# Nanobody edits against a bacterial thiol:disulfide interchange protein

Target, a bacterial thiol:disulfide interchange protein: MQKLKCLALATLGLSISLASCAKTEQTSTLKQQLEKQGYNFVKQIDAPEGLIGWSGFKDEYPSTVFISKDQKYYIVGDLFNAQNTNLTEEAINTHVKGAVLEQIWKSLEQTTWIQDGKKDAPKIVYVFTDVNCPYCHSFWQKARPWVDSGKVQLRHIMVGVIRENSKAQAATILSSNNPEEIFKQFNLNNGKNKIKDMTNIPKILSDKLDNNAETMEKYGFYATPAIVWKNAKGEIESQQGMPKDLQAILD

Starting nanobody, numbered sequentially along its chain: QVQLQESGGGLVQAGGSLRLSCAVSGSTLIRLRTGWYRQAPGKQREFVASIYILGRTKYRDSVKGRFTISRDNAKNTVYLQMNSLKPEDTAVYYCNALSIKDALGLFVYNYWGQGTQVTVSS

Folding the sequences together gives this model.
Amino acid sequence: MQKLKCLALATLGLSISLASCAKTEQTSTLKQQLEKQGYNFVKQIDAPEGLIGWSGFKDEYPSTVFISKDQKYYIVGDLFNAQNTNLTEEAINTHVKGAVLEQIWKSLEQTTWIQDGKKDAPKIVYVFTDVNCPYCHSFWQKARPWVDSGKVQLRHIMVGVIRENSKAQAATILSSNNPEEIFKQFNLNNGKNKIKDMTNIPKILSDKLDNNAETMEKYGFYATPAIVWKNAKGEIESQQGMPKDLQAILD
Amino acid sequence: QVQLQESGGGLVQAGGSLRLSCAVSGSTLIRLRTGWYRQAPGKQREFVASIYILGRTKYRDSVKGRFTISRDNAKNTVYLQMNSLKPEDTAVYYCNALSIKDALGLFVYNYWGQGTQVTVSS
Repeated sequence: MQKLKCLALATLGLSISLASCAKTEQTSTLKQQLEKQGYNFVKQIDAPEGLIGWSGFKDEYPSTVFISKDQKYYIVGDLFNAQNTNLTEEAINTHVKGAVLEQIWKSLEQTTWIQDGKKDAPKIVYVFTDVNCPYCHSFWQKARPWVDSGKVQLRHIMVGVIRENSKAQAATILSSNNPEEIFKQFNLNNGKNKIKDMTNIPKILSDKLDNNAETMEKYGFYATPAIVWKNAKGEIESQQGMPKDLQAILD
Repeated sequence: QVQLQESGGGLVQAGGSLRLSCAVSGSTLIRLRTGWYRQAPGKQREFVASIYILGRTKYRDSVKGRFTISRDNAKNTVYLQMNSLKPEDTAVYYCNALSIKDALGLFVYNYWGQGTQVTVSS
């Protein structure tokens, strides 16, 4: 059941010629087993003697993994050098960050948000927002030149985090016949319209709002507005609190 | 570097109450998810309660309604109020903090206290 394969490689312009003979194994390696468990190996990295190091991620969580050459052991954790430099953080920033941020962007699309702007606007910006957030109202109003011209679509991810009744007010907006229009009128009035507290929030809606808050917390945001966008280079950036430079975010 | 120091453990009769404290240094509570775990002899460490960065709380089912997690951001301290204590609550209680170093959650670090003993006699 094991098959022996021999490979000989010769390359033009290189002094290296490799001839290899390997048995084809039917059993999976530790690397293959970790892949089946959902780990995405992105880039091999330098590792201590006897280990093969990898940078990668699972479920939006980047990490480094070190696998013994005999495939009997693996380590998940941070690698530090003698100068107390975190080599894992360096590897993640260099090799893994881009892939994880793209998955985060896709996950933001799957949250429950209110559309603000044209469906086909060339730029999408996600905003975590609370009904009781004065800076959120200010951001909404200052963003109108970009949104109303069709250049930007804001996606307002409703959270209930500022006051005890913020979740109940968000539920009222989301359950309305036209959440987009209710939210627009609320912000046009600078957030001064009363939004009634929904009593007995249905489980499905409560779970959607809890997922929005959990997503905000997962991404390390502790203030609204929390804003996520792609810059001119296509790189994913974020900020929390009222931005000083809307043009950097919205252009 | 985040450091956690528990206090308030001890011996209490069944039906009694204790309040655990966890003093946090090296970061502010508004940047941390904090919580309590416990470990009884011969058992695995288990989740008890957490308070998230945005103030949401979660509880192990067996402690809901008896235990309350809270925090005082000005004192940088997390609390676990334990009421209606039962012998099965006997364990070492550990404070836990989860820190998110960079935006969007790329770097997440766990910190643990040394634990405080809670013993509930029948």

The structures and outcomes described here reflect how a computer model saw the interface, and none was measured in a laboratory.

## CDR2 beside the target's V161 and M216

The first mutant carried L54R. In the starting nanobody, L54 nestled among the target's V161, M216, E217 and Y222 and made a backbone hydrogen bond to E217. Predicted binding was weaker than for the starting design, which remained the current lead. Arginine still touched V161 and found a hydrogen bond to the backbone of Y222, but gave up the other contacts. Nearby, the binder's I53 picked up E217, while its Y109 lost a hydrogen bond to the target's E89. This largely nonpolar patch probably suits a compact, greasy side chain better than a long, charged one.

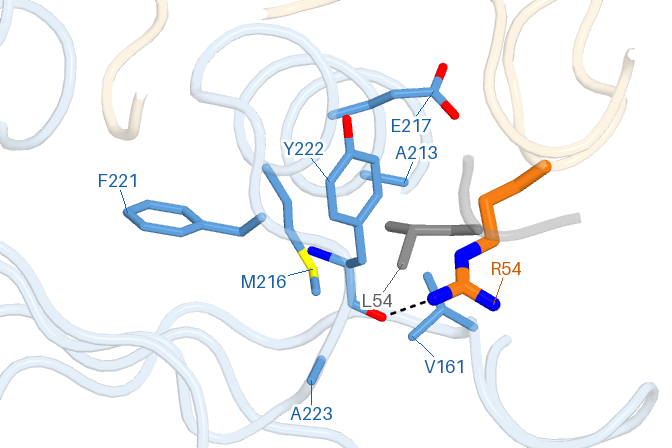
L54R is shown near V161, M216, E217 and Y222, with the old side chain in gray, the new one in orange and target residues in blue. These views use one predicted model apiece and draw its polar contacts as dashes; the text goes by what most predictions agree on, which may be fewer bonds.

## CDR3 along the helix bearing the target's E89

F107G removed a CDR3 ring that lay against the target's E89, I92 and N93. The calculation strongly disfavored this mutant and could not place it on the target with confidence. Glycine offers no side chain to cover the helix and also loosens the loop, either of which could account for the result.

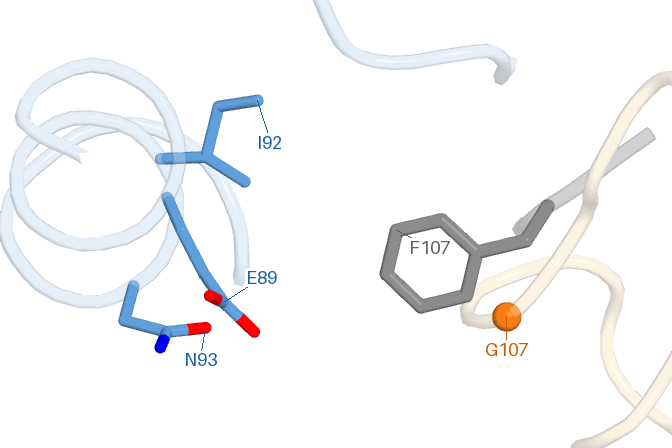
F107G is shown with the target's E89, I92 and N93.

Two positions along, Y109I replaced a tyrosine that was hydrogen-bonded to the target's E89. The edit was predicted to be highly deleterious, and again no reliable binding arrangement emerged. Isoleucine has neither the reach of the ring nor a polar group to offer a carboxylate, so both features may matter.

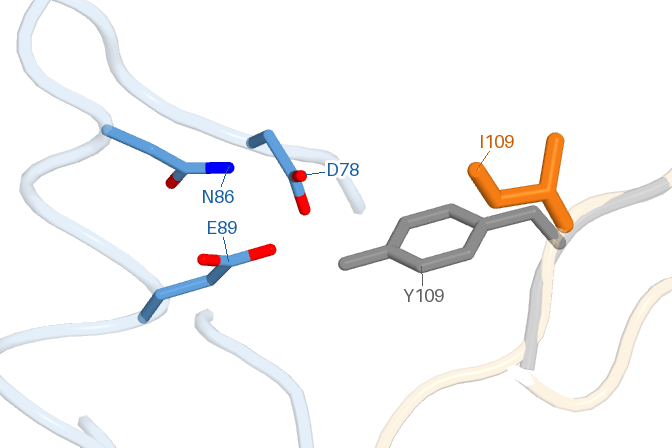
Y109I is shown with the target's D78, N86 and E89.

Y109W exchanged the same E89-bonded tyrosine for a larger aromatic residue. Predicted binding was weaker, though the drop was smaller than with isoleucine. Tryptophan only grazed the target's E89 and made no hydrogen bond to it. A ring seems to preserve part of what this position supplies, with the tyrosine hydroxyl providing more.

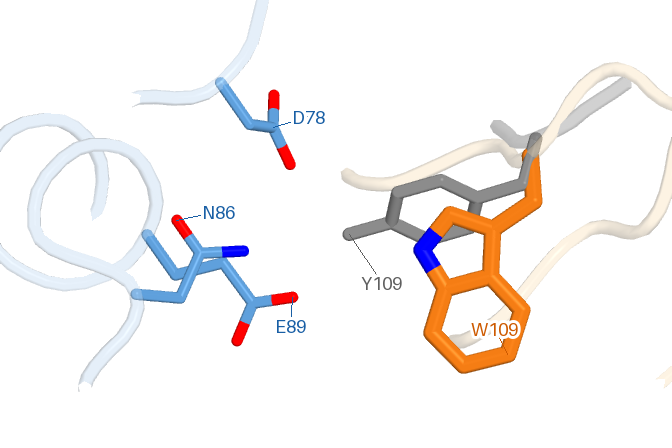
Y109W is shown beside D78, N86 and E89 of the target.

## CDR2 near the target's Y222

In the next mutant, I53Q altered a CDR2 residue that rested against the target's Y222. The calculation favored it, and it became the current lead. Glutamine formed a hydrogen bond to the backbone of the target's E217. Its flexible amide can presumably satisfy an exposed backbone group that the hydrocarbon side chain of isoleucine cannot.

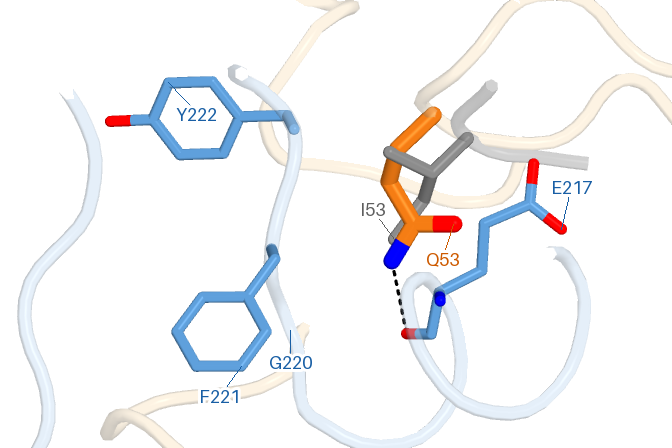
I53Q is shown with the target's E217, G220, F221 and Y222.

## The margins of CDR3 and CDR1

K101R changed a CDR3 lysine that formed a salt bridge with the target's E89. It was predicted to be neutral and was not carried forward. Arginine made the same bridge, suggesting that either positive side chain can serve here.

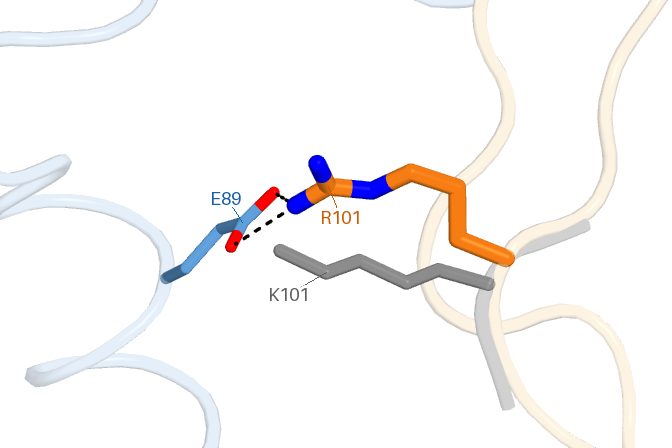
K101R is shown with the target's E89.

R33T shortened a CDR1 residue that had no consistent contact with the target. Predicted binding was essentially unchanged, so the current lead stood. Threonine also stayed clear of the target. The backbone hydrogen bond from the binder's L54 to the target's E217 disappeared, apparently at little cost.

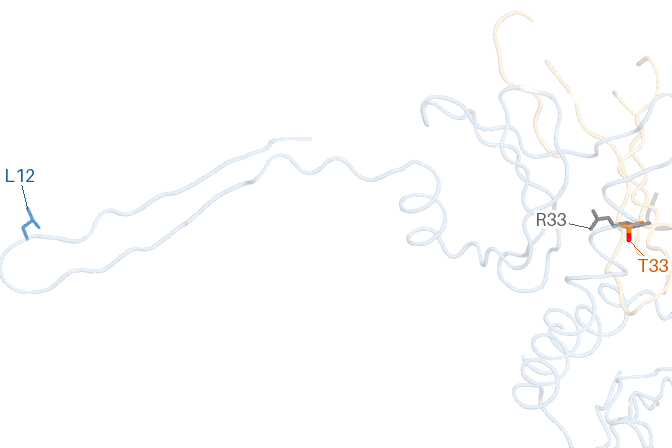
R33T is shown with the target's L12.

N110H, in CDR3, likewise replaced a residue with no persistent partner on the target. The calculation neither favored nor disfavored the edit, and it was left behind. Histidine found no lasting contact either, as might be expected of a position outside the interface.

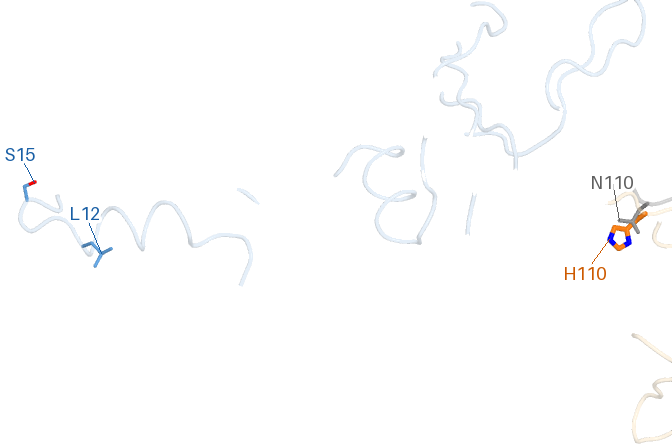
N110H is shown with the target's L12 and S15.

## CDR2 facing the target's E214 and E217

R56K substituted lysine for a CDR2 arginine that formed salt bridges with the target's E214 and E217 and also leaned against E217. This edit was predicted to be deleterious. Although still positive, lysine held no stable contact with the target. The binder also lost the hydrogen bond from its Q53 to E217 and the salt bridge from its K101 to E89. Charge alone was evidently insufficient, perhaps because arginine's longer reach and broad guanidinium group are needed to span neighboring carboxylates.

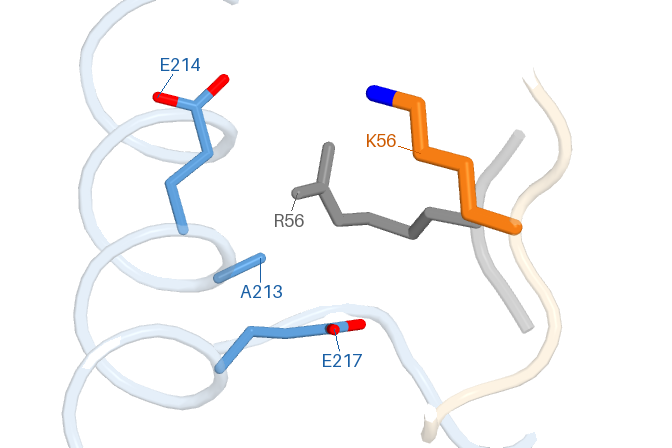
R56K is shown with the target's A213, E214 and E217.

R56D put a short acidic residue in place of the arginine bridging those glutamates. Predicted binding was much weaker, and the model could not settle on a trustworthy complex. Aspartate would forfeit the salt bridges and bring negative charge toward an already acidic helix.

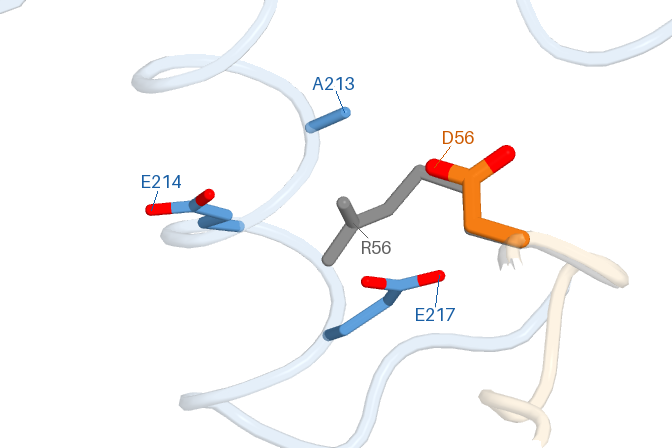
The R56D mutant is overlaid on the earlier design's pose, beside the target's A213, E214 and E217.

With R56G, the side chain that engaged the target's E214 and E217 was removed altogether. The mutant was strongly disfavored by the calculation. Glycine made only glancing contact with E217, the binder's Q53 and L54 lost their hydrogen bonds to that residue, and its I30 came away from the target's Y222. A large predicted loss thus needed no repulsive charge, which suggests that arginine helps hold the surrounding loops in position.

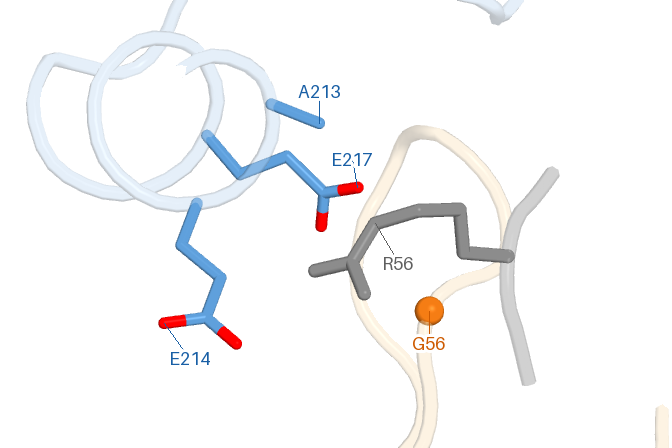
R56G is shown alongside A213, E214 and E217 of the target.

## CDR1 and CDR2 around the target's E217 and Y222

R31K edited a CDR1 arginine that, in the current lead, lay against the target's Y222 and hydrogen-bonded to it. Predicted binding was stronger, and this mutant took over as the current lead, now carrying I53Q and R31K. Lysine stayed against Y222 but did not make the hydrogen bond. The contacts do not explain the gain.

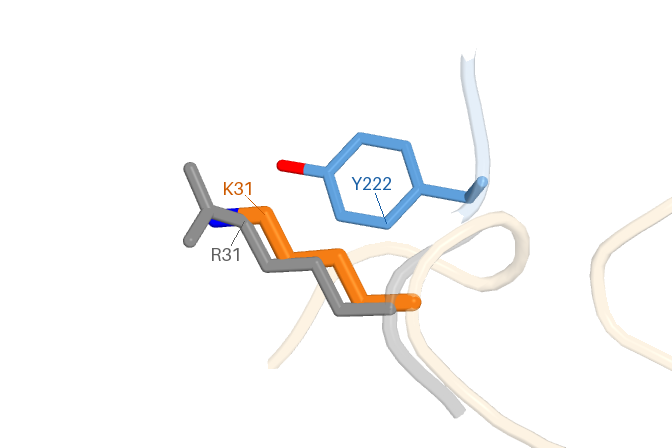
R31K is shown with the target's Y222.

Q53Y placed an aromatic ring where glutamine had been hydrogen-bonded to the backbone of the target's E217. It was predicted to be severely deleterious. Tyrosine pressed against E217 and Y222 without making that bond, and the binder's L54 lost its backbone bond to E217 as well. Glutamine had outperformed both isoleucine and tyrosine, so the site appears to prefer a slender polar residue, and a rigid ring may crowd it.

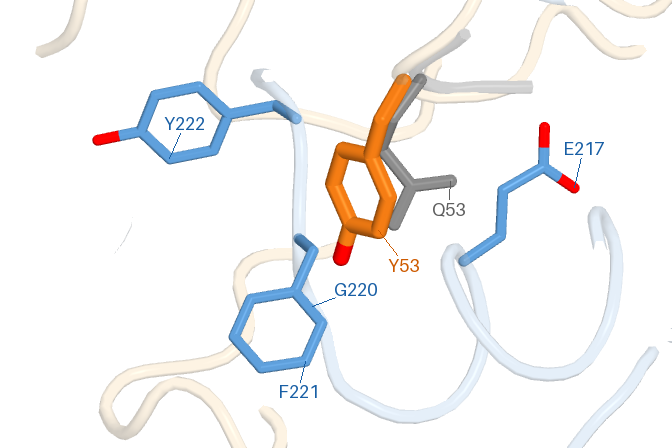
Q53Y is shown with the target's E217, G220, F221 and Y222.

R56E reversed the charge of the arginine paired with the target's E214 and E217. The calculation disfavored it heavily. The new glutamate sat close to the like-charged E217, and the binder's Q53 lost its hydrogen bond to that residue's backbone. Repulsion probably compounded the loss of the salt bridges.

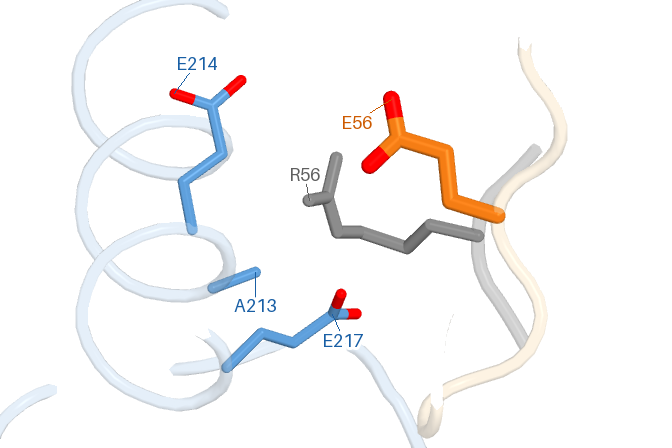
R56E is shown with the target's A213, E214 and E217.

## CDR3 at the target's hydrophobic pocket

D102I made a CDR3 aspartate nonpolar, at a position that had only brushed the target's K97. Predicted binding was weaker. Isoleucine reached the target's I104, Y219, F221 and I236, but the nanobody shifted its position. The binder's L104 lost contact with the target's L101 and Y219, including the backbone-to-backbone hydrogen bond with Y219, and moved against K97. The binder's L106 gained contact and a backbone bond with the target's E60. The isoleucine seems to have competed for a pocket that leucine already filled well, and the new contacts did not compensate.

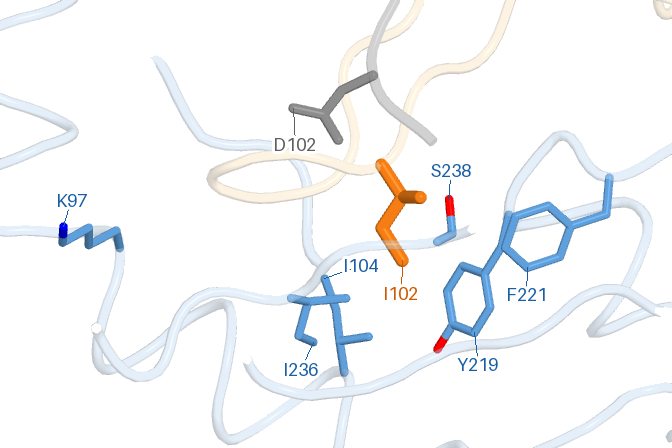
D102I is shown with the target's K97, I104, Y219, F221, I236 and S238.

## CDR2 against the side chain of the target's E217

Y52S trimmed a CDR2 tyrosine that lay against the target's E217. The edit was predicted to be beneficial and joined I53Q and R31K in the current lead. Serine kept the contact and added a hydrogen bond to E217, while the binder's R56 gained a salt bridge with the target's D210. The backbone bond from the binder's L54 to E217 was lost. A small hydroxyl-bearing residue probably meets the carboxylate more easily than a bulky ring does, and it may leave the arginine more room.

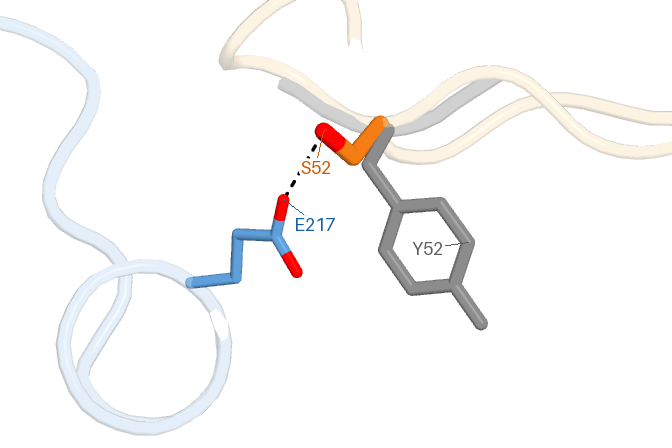
Y52S is shown with the target's E217.

## CDR3 over the target's I92 and N93

F107Y added a hydroxyl to the ring covering the target's E89, I92 and N93. The calculation disfavored this mutant, and phenylalanine was retained. Tyrosine kept E89 and I92 but lost N93, although the binder's Q53 gained a hydrogen bond to the backbone of the target's F221. The hydroxyl made no hydrogen bond to the target and may have kept the ring from seating as before.

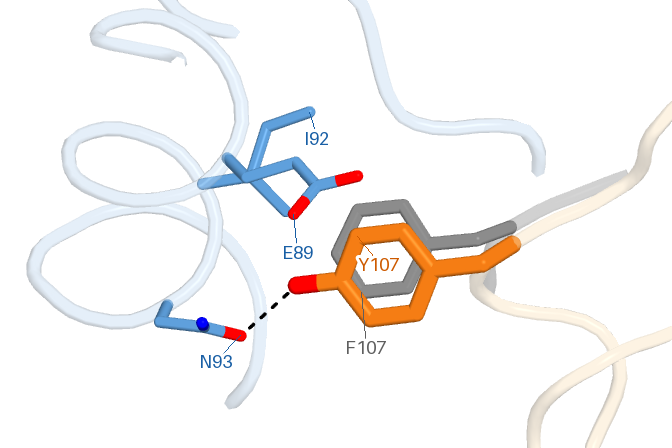
F107Y is shown with the target's E89, I92 and N93.

## What the predictions favor on this target

The best design combined R31K, Y52S and I53Q. Its interface was modelled with confidence, and its predicted binding was much stronger than that of the starting nanobody.

Final sequence: QVQLQESGGGLVQAGGSLRLSCAVSGSTLIKLRTGWYRQAPGKQREFVASISQLGRTKYRDSVKGRFTISRDNAKNTVYLQMNSLKPEDTAVYYCNALSIKDALGLFVYNYWGQGTQVTVSS

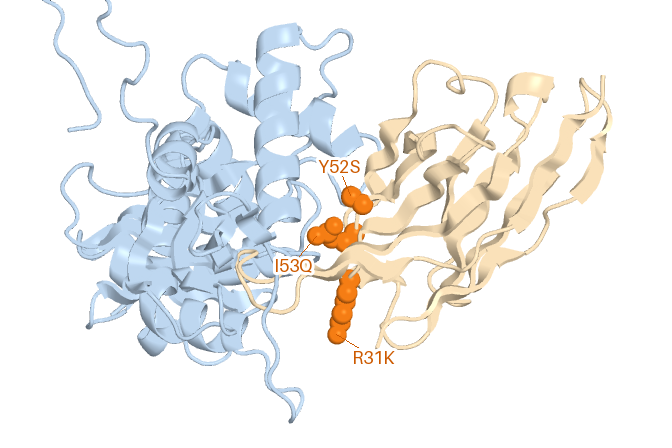
The whole final complex is shown with the target in pale blue, the binder in pale orange and the side chains that differ from the start as orange spheres.

On the CDR2 side, the predictions favored meeting the target's acidic helix with well-placed polar groups. Binder position 56 did best as arginine, which in the final design bridged the target's D210 and E217 while the binder's K58 paired with E214. A small hydroxyl at 52 and a flexible amide at 53 bonded to the side chain and backbone of E217, respectively. Leucine was preferred to arginine at 54, against the target's V161, M216 and Y222. In CDR1, I30 and K31 also lay against Y222.

In CDR3, the modelled interface relied on nonpolar and aromatic residues. The binder's L104 occupied the pocket formed by the target's L101, I104, Y219, F221, V228 and S238, and its L106 lay against the target's P62, K97, V100 and L101. Neither leucine was edited, so their importance is inferred from their contacts. The calculation preferred phenylalanine at 107, over the target's I92 and N93, and tyrosine at 109, bonded to E89. It tolerated the swaps tried at binder positions 33, 101 and 110.

The predictions argued most strongly against acidic residues or glycine at 56, tyrosine at 53, and removing the ring at 107 or 109. They also disfavored isoleucine at 102 and even the conservative edits R56K, F107Y and Y109W, suggesting that this target asks for a particular side-chain shape as well as the matching chemistry.